# Replacements in a nanobody against a Thalassotalea DUF3316 domain-containing protein

Target, the DUF3316 domain-containing protein from Thalassotalea: MKNLASTLAILTSLYVHCAFAQGTTIELPLMEDARVFYQDTAKLPYVANFYTRSSQQEIVAFYRDSLGEVTSQETKRGRLTLHFANADVQYRVVISQQNNMRQVDIIAQ

Starting nanobody, numbered sequentially along the chain: EVQLVESGGGLVQAGESLRLSCAASGSIDDIDFMGWYRQPPGKQREGVAAINADDIPFYAESVKGRFAISKANAKNTVYLQMNSLRPEDTAVYYCKVLDDDGAYWGQGTQVTVSS

The two are predicted to dock like this:
């Protein structure tokens, strides 16, 4: 991540009396075997897309371990979408099956 | 709900160009990403190019400098301009849209590049 923290010192010379605490650093969990196509983390929503040879069950288990309980899920046209809330961040994980591989989109917002 | 219709595939010779189009039904304003993927013969589907809501493109290394992704928001359409085509670009090309409901895939359009 680029180092842009130096601007905070300038703002503290103002009379601002309610600085929000810096929120949780938002990271996109990626599976160990992920083959990443793209990762867009310049601004929210953060999105990454990758392929994995892991099964759908293994992908679900990974994200439950990383992000906690699934808050909702749905299936459309054979694609599973999982929703998570973790540290005030909303995550979606979309799993598209393609023969022996799965494509995964993870979105944080 | 989003539905995708791809067009523009065909048979061309190496060095030639093709332009793929993918028309999406639904509001493009809710779309997180649109993109193109391809599946070469006997191989797994791979990413080619994607474009986000702010028109920032992302490319696979193998196509950088040769392919250009763009979209026309008023038409809910994403394009892939493919220049300097090589036989290795032979594949079925699939359009994908990621919105707040999930990922949507088109039916695919065949691109064949002869040497």

All structures and binding changes described here were predicted by computer, and none was observed experimentally.

## A103R

The CDR3 replacement A103R sharply reduced predicted binding. The binder's A103 had made a backbone hydrogen bond to target R79, whereas this candidate could not be placed reliably. Repulsion between the arginines was a plausible cause.

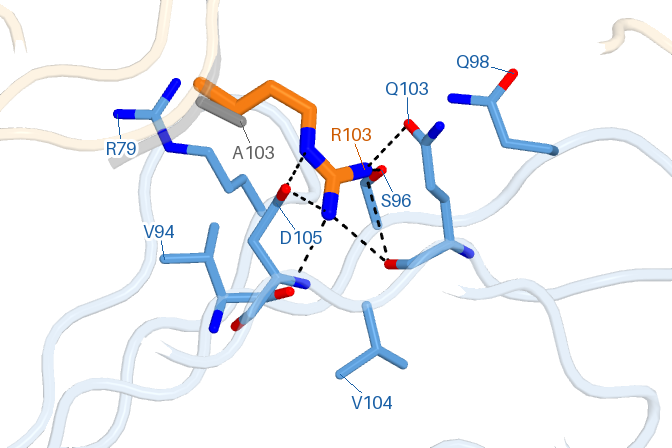
A103R near target R79, V94 and D105, with the old side chain gray, the new one orange and target residues blue. In every panel, a dashed line is a polar contact in that particular model; the description keeps to bonds found in a majority of the models.

## D99T and G102D

Together, D99T and G102D improved predicted binding and became the working design. Binder position 99 kept its backbone hydrogen bond to target R92. Where glycine had only grazed target V94, D102 lay against target K76 and formed salt bridges with R77 and R79. That charge match looked responsible, although the pair did not isolate it.

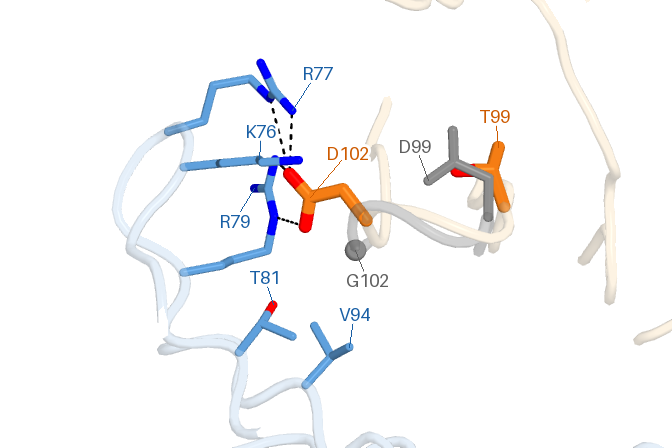
G102D and D99T with target K76, R77 and R79.

## A103E

A103E left predicted binding essentially unchanged, so alanine stayed. The glutamate made backbone hydrogen bonds to target R77 and R79 but brought its charge near target D105. Salt bridges from binder D32 and D101 also disappeared, so gains and losses may have cancelled.

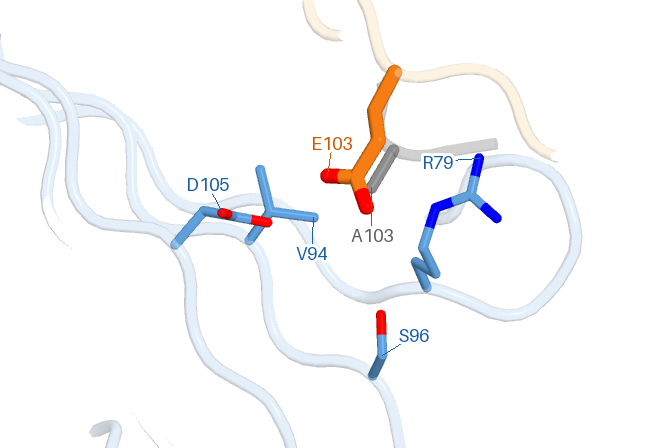
A103E beside target R79, V94 and D105.

## Y104R

The Y104R candidate underperformed the working design in silico. The binder's tyrosine had rested against target R77 and hydrogen-bonded to it. Arginine kept the packing, lost that bond and put positive charge beside target R77 and R79, which probably outweighed hydrogen bonds gained elsewhere.

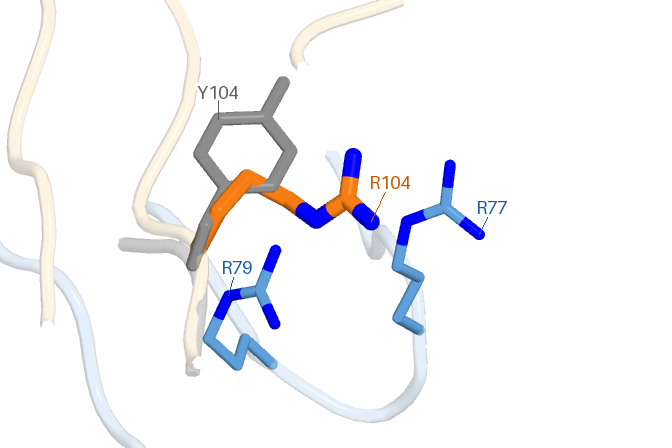
Y104R next to target R77 and R79.

## D100I

Predicted binding was reduced by D100I. Binder D100 had hardly reached target R92, while isoleucine made a backbone hydrogen bond to it, so the contacts did not explain the decline.

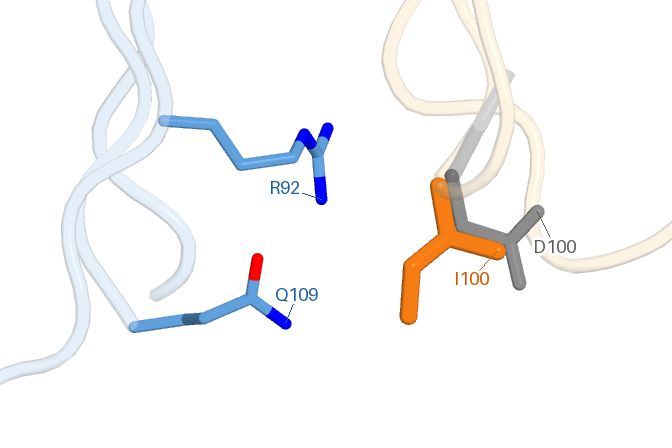
D100I with target R92 and Q109.

## D102R and Y104F

Combining D102R with Y104F greatly reduced predicted binding, and no dependable bound arrangement emerged. The pair reversed the binder charge facing target R77 and R79 and removed the hydroxyl from a tyrosine that had bonded to R77. Repulsion seemed likely, but either replacement could have contributed.

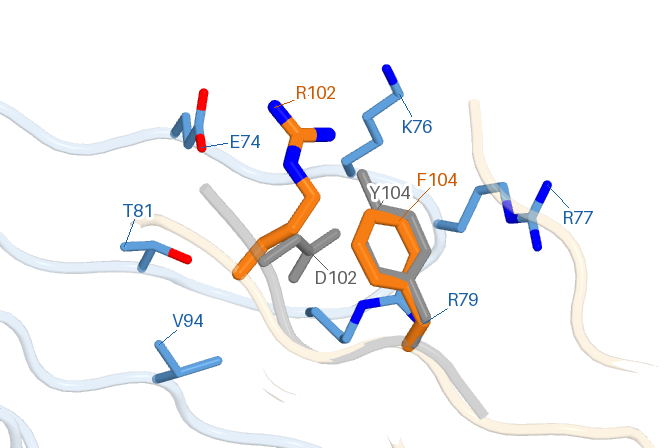
D102R and Y104F near target K76, R77 and R79.

## D102G and A103L

The candidate carrying D102G and A103L underperformed in silico. Leucine added packing against target R79, V94 and D105, but glycine gave up the salt bridges to target R77 and R79. The extra packing apparently could not make up for removing the side chain at binder position 102.

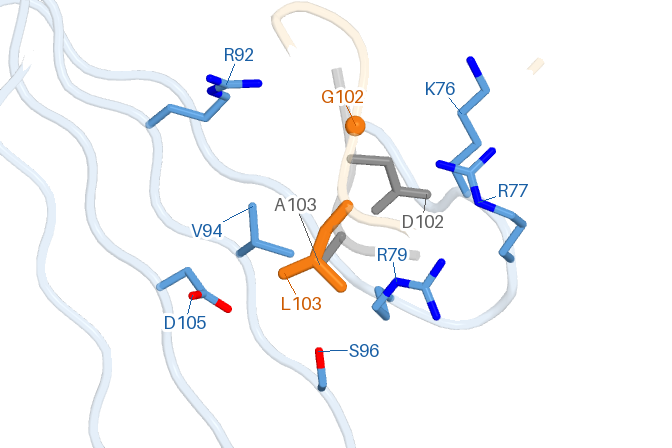
A103L and D102G among target R77, R79, V94 and D105.

## D100Y

With D100Y, predicted binding was reduced. Like isoleucine, tyrosine turned a marginal contact with target R92 into a backbone hydrogen bond. The contacts again gave no explanation, though the binder's aspartate may have offered longer-range attraction to this basic region.

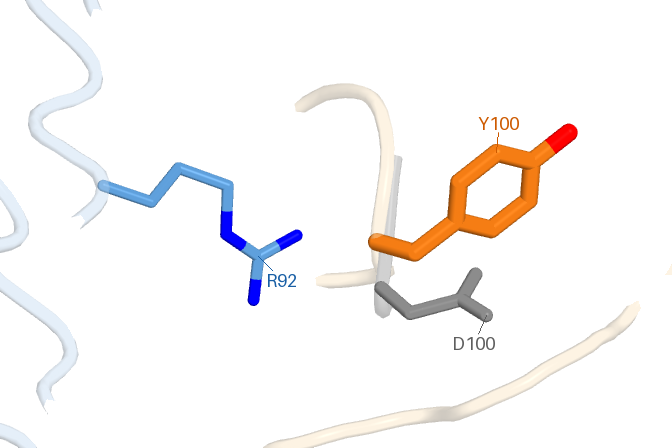
D100Y beside target R92.

## F33V

F33V, in CDR1, outperformed the working design in silico and was carried forward. Phenylalanine had touched target Y38, D40 and V47, and valine retained Y38 and V47. A smaller hydrophobic group perhaps fitted without crowding the charged D40. Binder K96 also gained a hydrogen bond to target Q103.

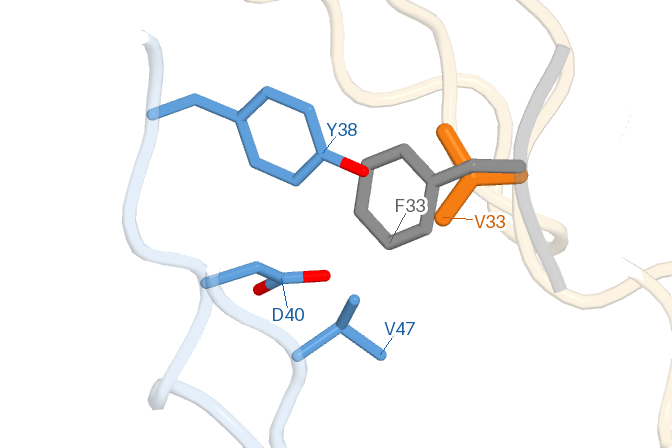
F33V with target Y38, D40 and V47.

## A103L

On its own, A103L made no appreciable difference to predicted binding and was not kept. Leucine preserved the backbone bond to target R79 and packed against R79, V94 and D105, but other contacts went, including binder E1's salt bridge to target R77. This suggested that D102G had been the costly part of the earlier pair.

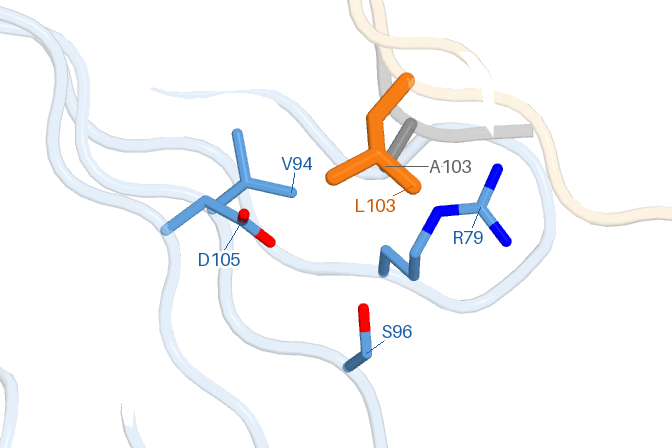
A103L near target R79, V94 and D105.

## A103N

A103N reduced predicted binding. Asparagine kept alanine's backbone bond and added hydrogen bonds to target R92 and D105. However, binder D32 lost its salt bridge to target R92, and binder Y37 its hydrogen bond to target N49. The new polar contacts may have come at the expense of existing ones.

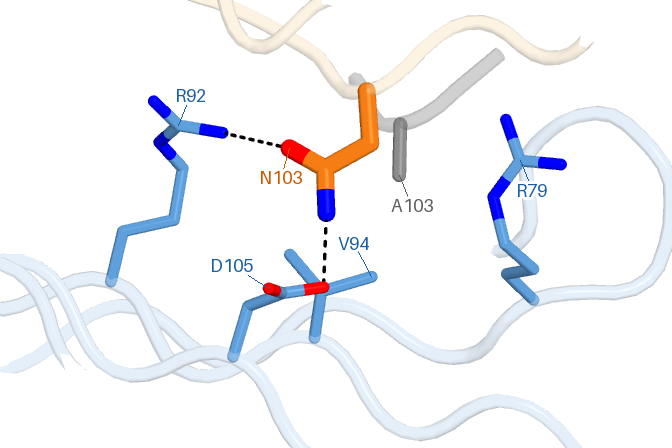
A103N with target R79, R92, V94 and D105.

## D32L

Predicted binding improved with D32L, which joined the working design. This CDR1 position traded a salt bridge with target R92 for hydrophobic contact with target I107, while binder D101 picked up a backbone hydrogen bond to R92. Exposed salt bridges often contribute little, so covering a nonpolar surface was plausibly worth more.

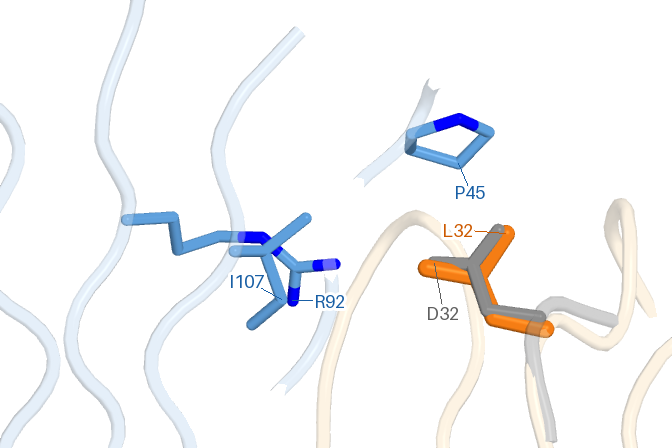
D32L among target P45, R92 and I107.

## T99V and D101Q

The pairing of T99V and D101Q underperformed in silico. Valine lost threonine's backbone bond to target R92. Glutamine contacted target T81 and H83 in place of aspartate's salt bridge to K76 and backbone bond to R92. A new bridge from binder D100 to target R92 apparently did not compensate, and the replacements' separate effects remained unknown.

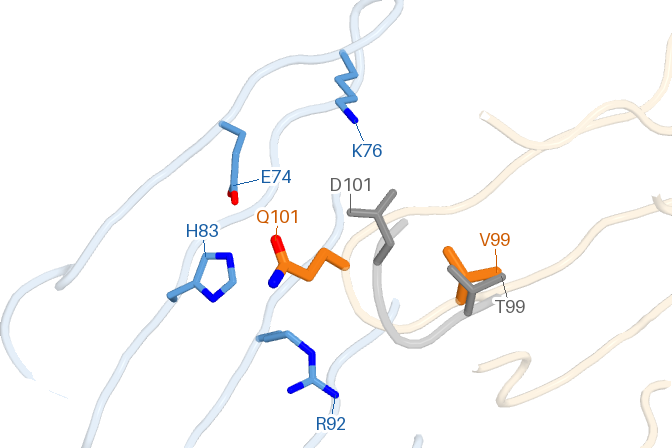
D101Q and T99V with target K76, H83 and R92.

## F58L and D102Q

F58L with D102Q reduced predicted binding. In CDR2, leucine lay against target F37 and Y38, where phenylalanine had met Y38 and D40. In CDR3, glutamine touched target K76 but lacked the salt bridges to R77 and R79, and binder T99 and D101 lost their backbone bonds to target R92. Either site could have been responsible.

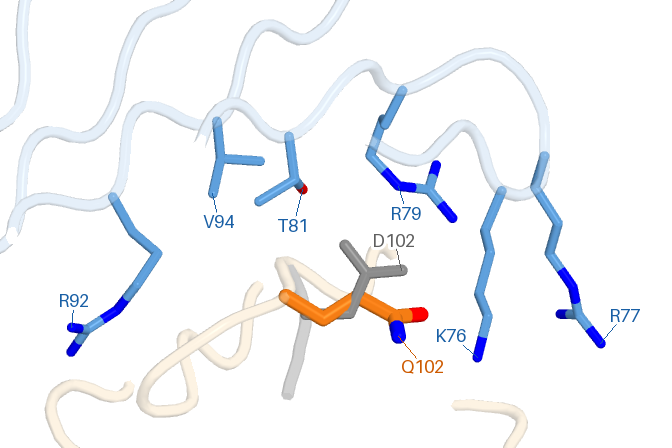
D102Q near target K76, R77 and R79.

## N52V and D100Y

The candidate with N52V and D100Y underperformed by a wide margin in silico. Valine touched target D40 but could not reproduce asparagine's hydrogen bond to it. Tyrosine kept the backbone bond that binder D100 by then made to target R92, and added packing against target P45 and Q109. D100Y alone had cost less in an earlier design, which cast suspicion on N52V.

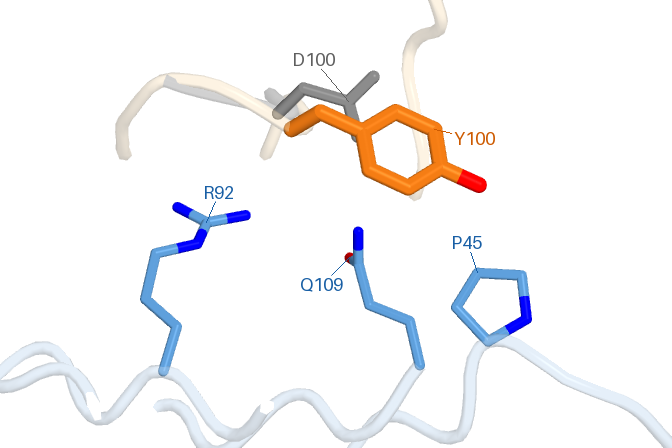
D100Y with target P45, R92 and Q109.

## D102N

Predicted binding was about the same with D102N, and aspartate was retained. Asparagine exchanged the salt bridges to target R77 and R79 for a hydrogen bond to the backbone of target K76. Negative charge therefore seemed dispensable here, provided a short polar side chain remained.

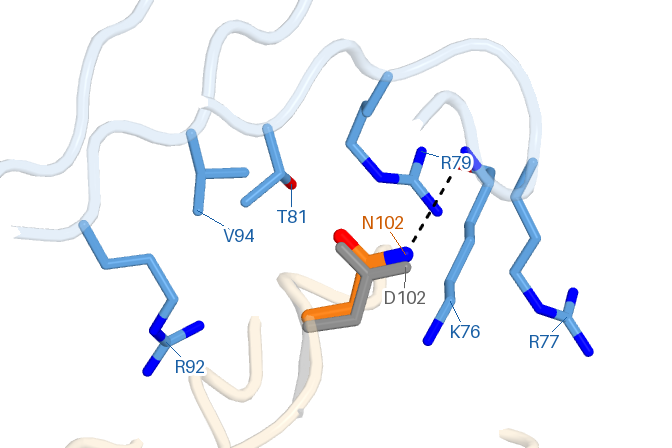
D102N beside target K76, R77 and R79.

## T99D

The reversion T99D left predicted binding effectively unchanged, so threonine stayed. Both residues bonded to target R92 through the backbone, which probably made them interchangeable. This pointed to G102D as the source of the earlier joint improvement.

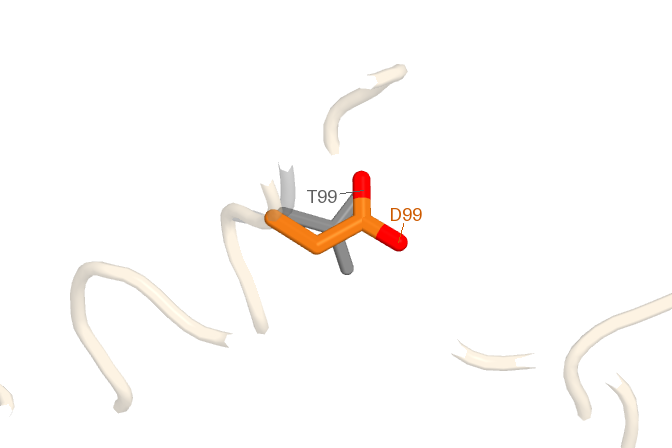
T99D, with no target residue near enough to be drawn.

## N52F

N52F caused a large reduction in predicted binding. The ring lay against target Y38 and D40 but removed the hydrogen bond to D40, and binder K96 and D102 lost links to target Q103 and R77, respectively. As with valine, placing a nonpolar group against a carboxylate probably carried a penalty.

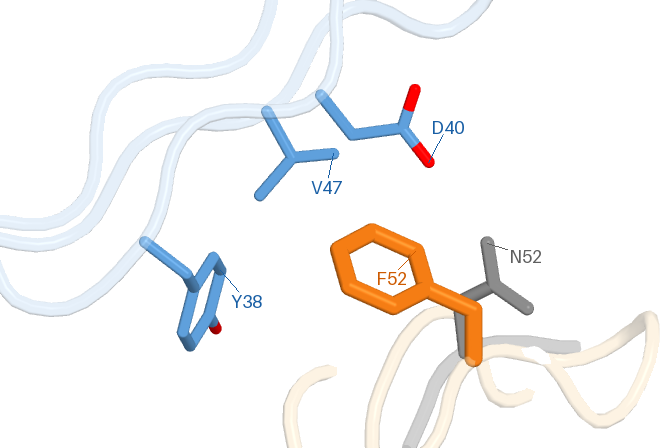
N52F with target Y38, D40 and V47.

## The design with D32L, F33V, D99T and G102D

The best design overall, which far outperformed the starting nanobody in silico and had a confidently modelled interface, was: EVQLVESGGGLVQAGESLRLSCAASGSIDDILVMGWYRQPPGKQREGVAAINADDIPFYAESVKGRFAISKANAKNTVYLQMNSLRPEDTAVYYCKVLTDDDAYWGQGTQVTVSS

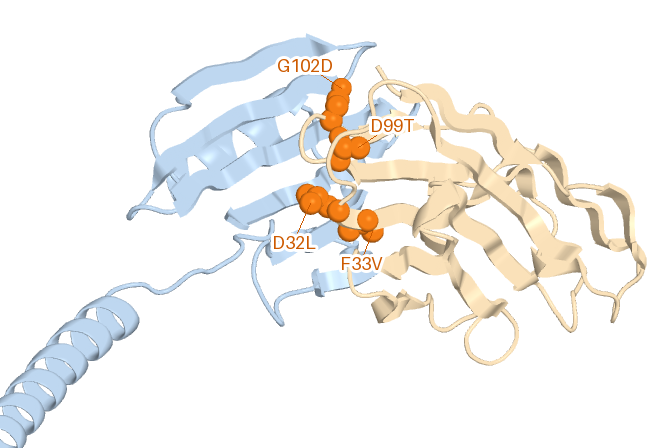
The final complex, with the target pale blue, the binder pale orange and side chains changed from the start as orange spheres.

## What the predictions favored

The modelled interface lay mostly across the target's strands. Binder Y37, A50, F58, L98 and W105 supplied packing, while binder E1, D54 and K96 formed salt bridges with target R77, K43 and D105, respectively. None of these was varied alone.

In CDR1, the predictions favored aliphatic side chains: leucine at 32 against target I107, and valine at 33 against target Y38 and V47. In CDR2, they favored asparagine at 52 as a hydrogen-bond partner for target D40.

CDR3 faced the target's basic K76, R77, R79 and R92 and did best with short acidic or polar residues: threonine or aspartate at 99, aspartate at 100 and 101, and aspartate or asparagine at 102. Tyrosine suited 104. Alanine sufficed at 103, where leucine and glutamate were tolerated.

The predictions argued against arginine at binder positions 102 to 104, asparagine at 103, and hydrophobic side chains at 52 or 100, even where such replacements added contacts.